The target was a pentapeptide repeat-containing protein from Chloroflexota.

Target sequence: MTTVLITACGPNYDAINGCEIDAKTKCPKVDLSEAVLIEANLSQGDLSGANLSQTDLSGANLIYTDLREANLTDANLTGADLMGADLRDANLTRTNLTGAGYNKFTQFPEGFDVKEAGMSWNGGTAAK

Starting binder sequence: MSLKELIDKLVAIKGKESDKEILKKAAKEGVEKAEKIEKLTGRKYSPEKKKRQVLRYGYFYILKTALKLGIIDDDEFEVLFIKLN

Computed backbone of the complex, before any changes:
């Protein structure tokens, strides 16, 4: 098993706690807490119920990722791409979402305010 | 489909020739990002994973830029992203 870290050395494939860090990964309820996943490609993945607390996901590709019920407490999602991601019932307490992208398909927990979180609309451009 | 082929299709359908260079720059940035991540982490990807990562980052940067340029909308982005990834 290899943690994705800026300084980490590991084998020829990228897995943490049995979860391959790649598009379309299937890792529901996996513990990835405190992982360094900067700019990781997790698009179209199943991370529902995952523990992602204190994870560095800055710049990560989370497009169409299932994050329902995930714990993202204290995670860094600065500049991450969340277009089409499903964050319903996720714990976003103290999650840094500054500059994170969303579109009309992104689903948020009840009561979440994308403007207060500093998220960026990444959907299609308005008429010029 | 190659990164060049994607760019050519986007330009032919809805883009302008000036968009072609912007999309080529985006593709280059995506490829460079994929290579930088491998270098920074010190990991050696299998040849197949490396090729897949390069293409996926290239596609992603092209599509995101096409969306910002108005060449595609959100529905088209979704279809293309799923198809290419």
């Amino acid at each position: 098993m290899t943690t994705v870290l800026i300084t980490a050395c590991g084998p020829n494939y990228d897995a943490i706690n049995g979860c391959e860090i790649d598009a379309k990964t299937k890792c529901p309820k996996v513990d990835l807490s405190e992982a360094v996943l900067i700019e990781a490609n997790l698009s179209q993945g199943d991370l529902s119920g995952a523990n992602l607390s204190q994870t560095d996901l800055s710049g990560a590709n989370l497009i169409y990722t299932d994050l329902r019920e995930a714990n993202l407490t204290d995670a860094n999602l600065t500049g991450a791409d969340l277009m089409g991601a499903d964050l319903r019932d996720a714990n976003l307490t103290r999650t840094n979402l500054t500059g994170a992208g969303y579109n009309k398909f992104t689903q948020f927990p009840e009561g979440f305010d994308v403007k207060e979180a500093g998220m960026s609309w990444n959907g299609g451009t308005a008429a010029k | 489909m190659s990164l060049k082929e994607l760019i050519d299709k986007l330009v032919a359908i809805k883009g302008k020739e000036s968009d072609k260079e912007i999309l080529k720059k985006a593709a280059k940035e995506g490829v460079e990002k994929a290579e930088k991540i491998e270098k920074l982490t010190g990991r050696k990807y299998s040849p197949e994973k490396k090729k897949r990562q390069v293409l996926r980052y290239g596609y992603f940067y092209i599509l995101k830029t096409a969306l910002k340029l108005g060449i595609i909308d959100d529905d088209e982005f979704e279809v293309l992203f799923i198809k290419l990834n």

Nothing here was measured experimentally; all structures and effects on binding were computational predictions.

Candidate 1 carried p.Phe60Ile, p.Asp74Ile and p.Phe77Tyr: predicted binding deteriorated versus the running best, the starting design. On helix 3, Phe60 had lain against target Ile63 and Asp81. On helix 4, Phe77 had touched target Ile63 and Met83, while Asp74 had met target Lys104 and Gly123 and hydrogen-bonded to the Gly124 backbone. Isoleucine could not make that bond, but the variant could not be placed reliably, so the cause remained uncertain.

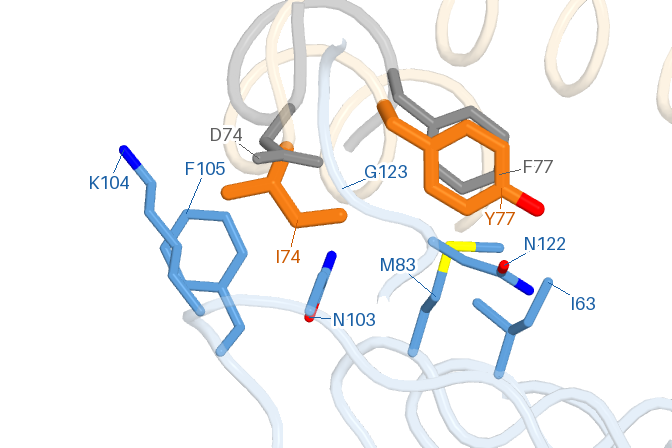
Mutations p.Asp74Ile and p.Phe77Tyr overlaid on the earlier pose near target Ile63, Met83 and Lys104, with old side chains gray, new ones orange and target residues blue. Throughout, dashed lines are the polar contacts of just the one model drawn; the discussion ignores those that don't recur across predictions.

Candidate 2 combined p.Gln53Glu and p.Glu78Met, and its modelled engagement of the target intensified. On helix 4, Met78 kept the glutamate's contact with target Tyr64 and added Phe105, while binder Ile82 also reached Tyr64. A flexible, nonpolar side chain plausibly suited these two rings better than a charged one. On helix 3, Gln53 had only grazed target Asp22 and Asn41; Glu53 hydrogen-bonded to Asn41, despite sitting near the like charge of Asp22. Either mutation could have helped, and both were carried forward.

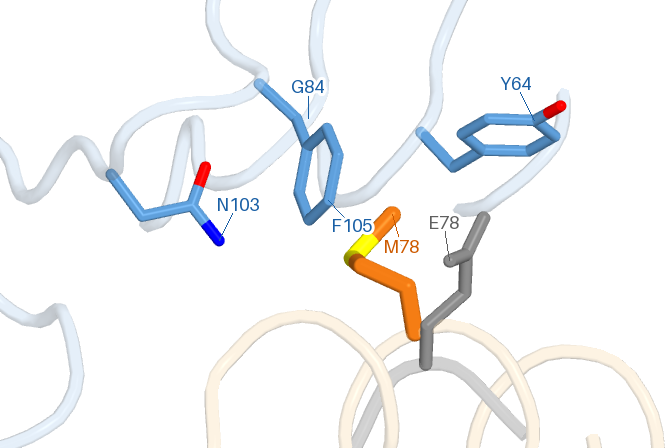
Mutation p.Glu78Met with target Tyr64, Asn103 and Phe105.

Candidate 3, with p.Tyr59Phe and p.Phe60Leu in helix 3, looked like a better binder than the running best in the predictions. Neither residue at position 59 had a lasting contact with the target. Leu60 kept target Ile63, a natural hydrophobic partner, and gave up the ring's contacts with the polar Asn61 and Asp81. Elsewhere, binder Lys36 formed a salt bridge with target Glu39 and binder Thr41 reached target Tyr13, while binder Tyr57 lost its hydrogen bond to the Glu39 backbone. The smaller side chain may have let the helices settle differently. Both mutations were kept.

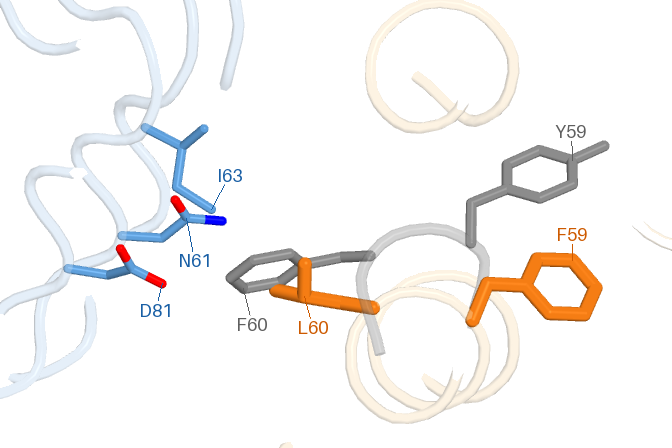
Mutations p.Phe60Leu and p.Tyr59Phe with target Asn61, Ile63 and Asp81.

Candidate 4 carried p.Asp75Trp and p.Asn85Ser: computed binding held about steady versus the running best. Trp75, on helix 4, retained contact with target Phe105 but forfeited the aspartate's salt bridge to Lys104. At the binder's C-terminus, a backbone hydrogen bond to target Lys24 gave way to a hydrogen bond from Ser85 to target Gln44. The exchanges may have offset one another, and neither was adopted.

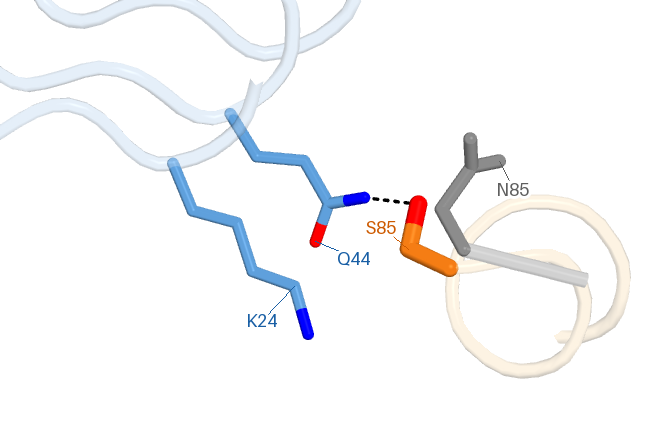
Mutation p.Asn85Ser with target Lys24 and Gln44.

Candidate 5 paired p.Leu67Thr with p.Asp73Ser, and its predicted engagement waned. Leu67, on helix 3, had covered target Gly123 and Gly124, whereas the shorter threonine reached only Gly123. Glycines leave their backbone exposed, and a longer nonpolar side chain probably covered it better. Loop position 73 stayed clear of the target. Binder Arg43 gained a contact with target Ala8 but lost its salt bridge to Asp14, and binder Thr41 left target Tyr13. The pair was dropped.

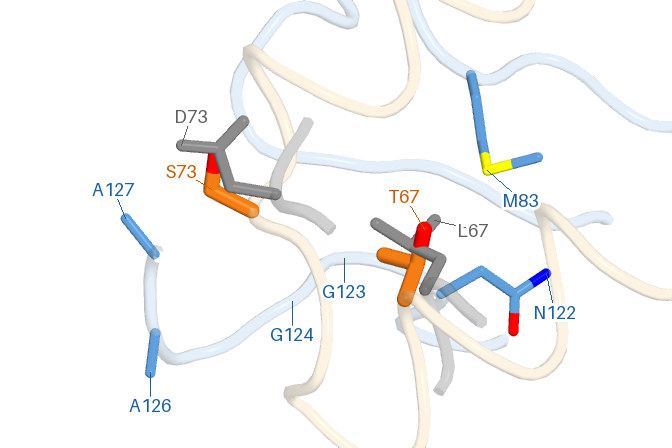
Mutations p.Leu67Thr and p.Asp73Ser with target Met83, Gly123 and Gly124.

Candidate 6, with p.Tyr57Leu, p.Asp74Lys and p.Ile82His, looked like a far worse binder than the running best, and no dependable complex was predicted. Binder Tyr57 and Ile82 had been marginal contacts in the running best. Asp74, however, had hydrogen-bonded to target Asn103 and the Gly124 backbone while nestling against Lys104, Phe105 and Gly123. Putting a positive charge beside target Lys104 was the likeliest problem, though it was not tested alone.

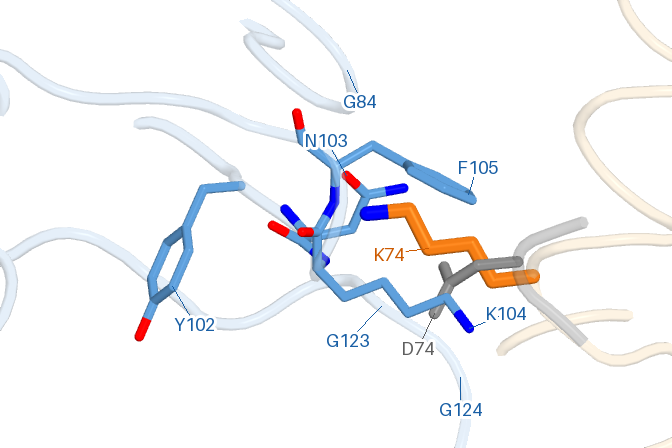
Mutation p.Asp74Lys overlaid on the earlier pose near target Asn103, Lys104, Phe105 and Gly124.

Candidate 7 carried p.Lys14Tyr and p.Phe81Tyr: predicted binding improved over the running best. Position 14, on helix 1, remained off the interface. On helix 4, Tyr81 kept the ring's contacts with target Ser43, Gln44 and Ile63, lost Tyr64, and added hydrogen bonds to Ser43 and Asn61, polar partners suited to a hydroxyl. Binder Arg43 gained a hydrogen bond to the target Ile38 backbone and binder Lys44 met target Tyr13, while binder Lys36 and Leu40 let go of target Glu39. Both mutations went forward, with the source of the gain unresolved.

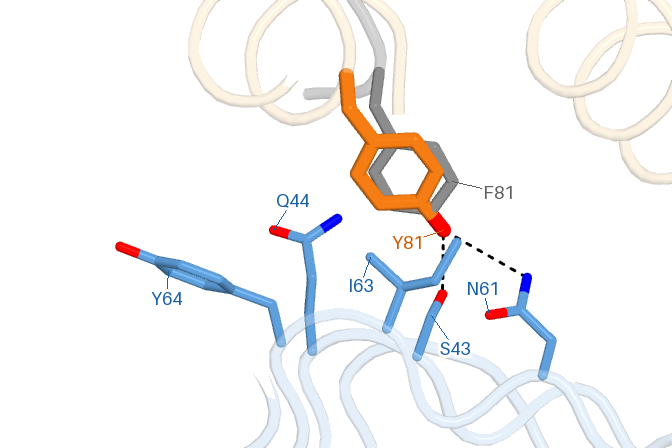
Mutation p.Phe81Tyr with target Ser43, Gln44, Asn61, Ile63 and Tyr64.

Candidate 8 combined p.Ile37Leu and p.Tyr81Ala, and its modelled engagement weakened. Leu37, on helix 2, touched target Glu39 as isoleucine had. Ala81 lost all of the tyrosine's contacts, and the hydrogen bonds from binder Glu53 to target Asn41 and from binder Asn85 to target Lys24 disappeared too. New contacts elsewhere, including binder Met78 with target Met83, apparently did not make up for the missing ring. The running best stood.

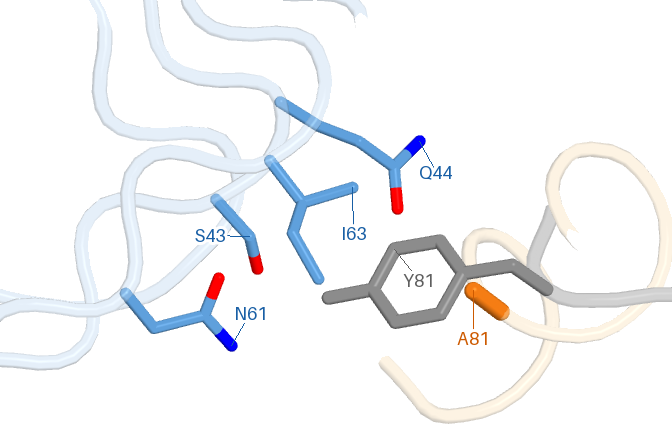
Mutation p.Tyr81Ala with target Ser43, Gln44, Asn61 and Ile63.

Candidate 9, with p.Lys33Tyr and p.Tyr57Ser, looked like neither a better nor a worse binder than the running best in the calculations. On helix 2, Tyr33 replaced a salt bridge to target Glu39 with a hydrogen bond to the same residue. On helix 3, Ser57 gave up only glancing contacts with target Glu39, Asn41 and Asn61. Both positions seemed tolerant, but neither mutation was retained.

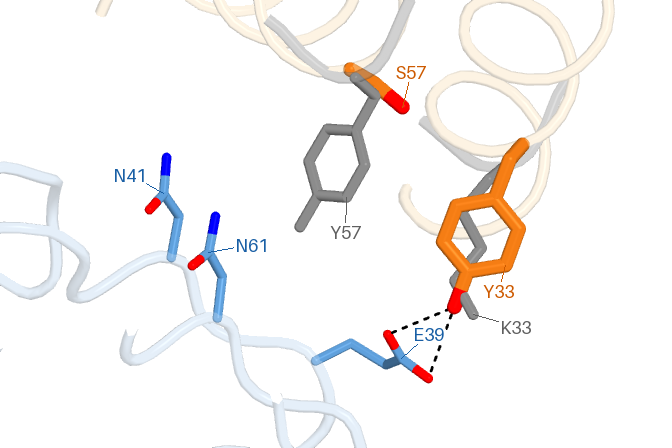
Mutations p.Lys33Tyr and p.Tyr57Ser with target Glu39, Asn41 and Asn61.

Candidate 10 carried p.Ile37Val, p.Glu53Leu and p.Phe77Tyr: computed binding deteriorated sharply versus the running best. The binder moved on the target. Val37 left target Glu39 for Gly10 and Pro11, and Leu53, unable to hydrogen-bond to target Asn41, landed on Cys9 and Gly10. Tyr77 still met target Met83, but binder Arg43 lost target Asp14 and the Ile38 backbone. Losing the polar anchor at position 53 may have allowed the slide. All three were discarded.

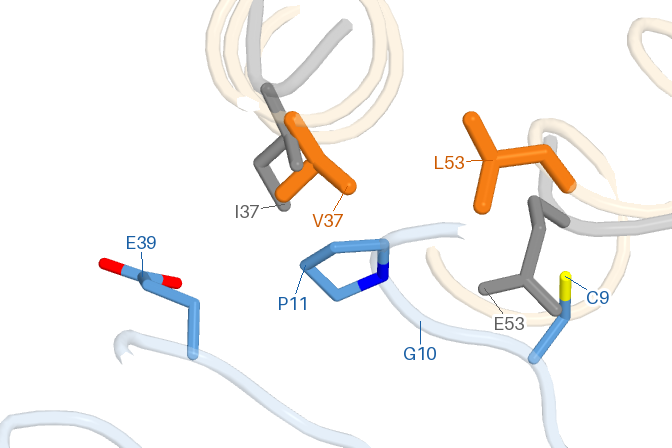
Mutations p.Glu53Leu and p.Ile37Val with target Cys9, Gly10, Pro11 and Glu39, the old binder superposed on the new pose.

Candidate 11 paired p.Gly70Lys with p.Asp74Ser, and its predicted engagement diminished. Gly70, in a loop, had brushed target Thr125 and Lys128; lysine found no stable partner. Ser74 touched target Lys104 and Phe105 but lost Gly123 and the hydrogen bond to the Gly124 backbone. Binder Leu67 traded target Gly123 for Asn122, and binder Leu60 lost target Ile63. A short neutral side chain seemed a poor substitute for aspartate, although removing the flexible loop glycine could also have mattered. Neither was kept.

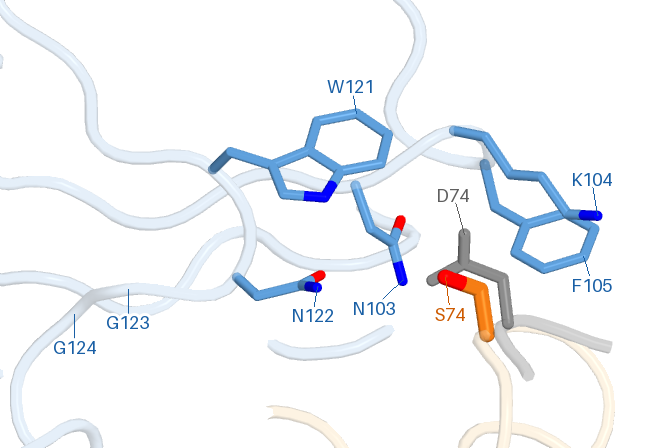
Mutation p.Asp74Ser with target Lys104, Phe105, Gly123 and Gly124.

Candidate 12, with p.Glu53Leu and p.Met78Leu, was predicted to be a much worse binder than the running best, and its placement was too uncertain to read. Leucine at 53 could not supply the hydrogen bond to target Asn41. At 78, a branched leucine may have fitted target Tyr64 and Phe105 less readily than methionine, but the two effects could not be separated.

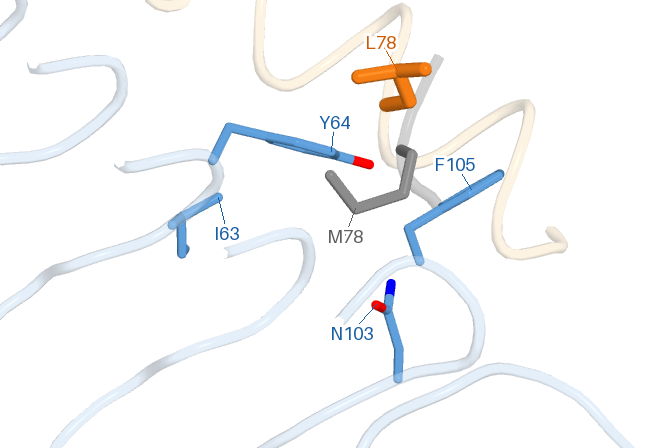
Mutation p.Met78Leu with target Ile63, Tyr64 and Phe105.

Candidate 13 carried p.Leu67Lys and p.Asp74Ser: predicted binding fell far below the running best. No trustworthy arrangement emerged. Both original residues had held target Gly123 and Gly124, Leu67 by covering them and Asp74 partly through a backbone hydrogen bond. Changing both, and removing a negative charge beside target Lys104, probably undid the hold on that loop.

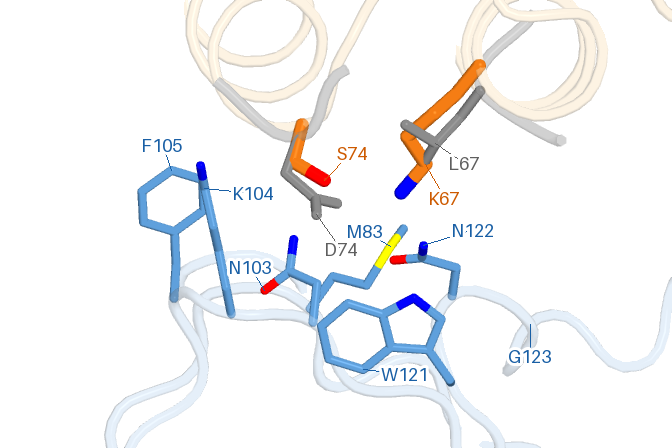
Mutations p.Asp74Ser and p.Leu67Lys with target Met83, Lys104 and Gly123.

Candidate 14 combined p.Ile37Glu and p.Glu53Leu, and its modelled engagement waned steeply. The binder was displaced: Glu37 lay against target Pro11 instead of Glu39, whose charge may have repelled it, and Leu53 had no consistent partner. Binder Arg43 again lost target Asp14 and Ile38. Leu53 had now appeared in three large declines, always with other mutations, which suggested that this site needed a polar residue. The running best was unchanged.

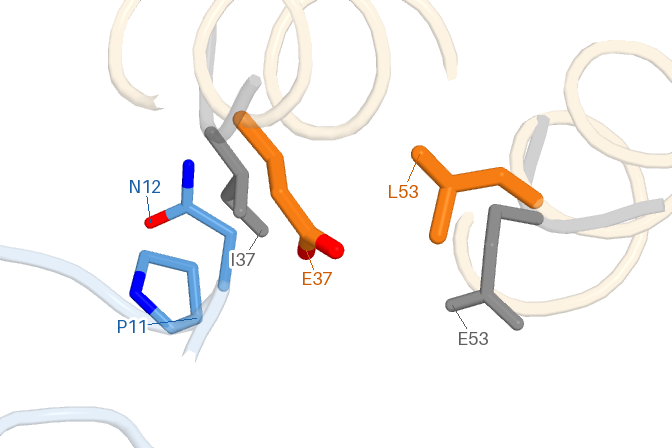
Mutations p.Ile37Glu and p.Glu53Leu with target Pro11 and Asn12, the old binder superposed on the new pose.

Candidate 15, with p.Thr41Val and p.Lys64Ser, looked like a far worse binder than the running best in the predictions. On helix 2, Val41 touched target Tyr13 where threonine had skimmed Ile38, and nearby binder Arg43 lost its hydrogen bond to the Ile38 backbone. On helix 3, Ser64 was too short to reach the target and had no charge to replace the salt bridge to target Asp81. That loss was a plausible main cause, and the pair was dropped.

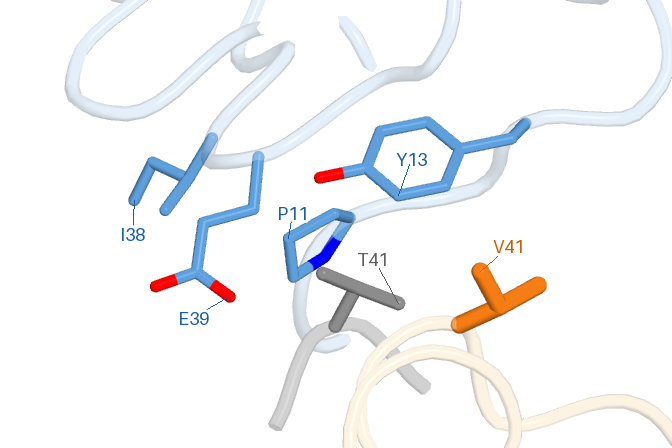
Mutation p.Thr41Val with target Pro11, Tyr13, Ile38 and Glu39.

Candidate 16 carried p.Ile13Lys, p.Leu40Lys and p.Tyr81Phe: computed binding improved over the running best. Position 13, on helix 1, stayed away from the target. On helix 2, Leu40 had scarcely reached target Ile38 and Glu39, whereas Lys40 lay along Glu39 and formed a salt bridge, a likely contributor. Phe81 gave up the hydroxyl's hydrogen bonds but kept target Ser43, Gln44 and Ile63, suggesting that the ring was the more important feature. Binder Lys64 also gained target Met83. All three mutations were kept.

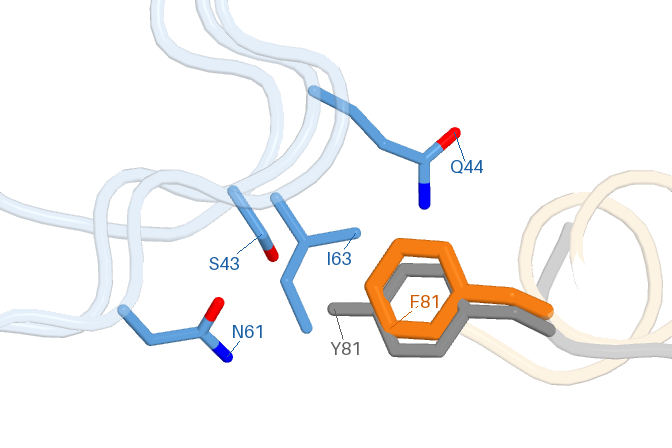
Mutation p.Tyr81Phe with target Ser43, Gln44, Asn61 and Ile63.

Candidate 16 was the best design overall, with a confidently modelled interface and far better predicted binding than the start. It retained p.Ile13Lys, p.Lys14Tyr, p.Leu40Lys, p.Gln53Glu, p.Tyr59Phe, p.Phe60Leu and p.Glu78Met.

Final binder sequence: MSLKELIDKLVAKYGKESDKEILKKAAKEGVEKAEKIEKKTGRKYSPEKKKREVLRYGFLYILKTALKLGIIDDDEFMVLFIKLN

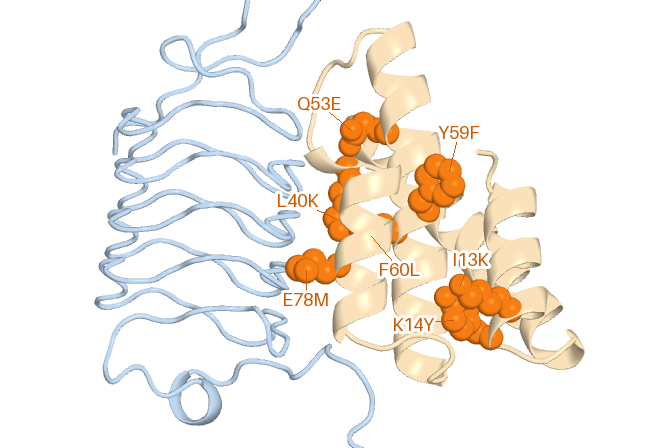
The whole final complex, with the target pale blue, the binder pale orange and side chains that differ from the start as orange spheres.

Although no mutation was tested alone, the predictions favored positive residues facing the target's acids: binder Lys40 at Glu39, Arg43 at Asp14, Arg52 and Arg56 at Asp22, and Lys64 at Asp81. They favored a hydrogen-bonding residue at binder position 53 for target Asn41, and aspartate at 74 beside target Lys104 and the Gly124 backbone. Among nonpolar contacts, they favored binder Leu60 at target Ile63, Leu67 over Gly123 and Gly124, Phe77 at Met83, Met78 against Tyr64 and Phe105, and an aromatic ring at 81 across Ser43, Gln44 and Ile63. Binder positions 33, 57, 75 and 85 appeared more forgiving. The predictions argued against leucine at 53, an acid at 37, shortening Lys64, removing the ring at 81, and replacing Leu67 or Asp74.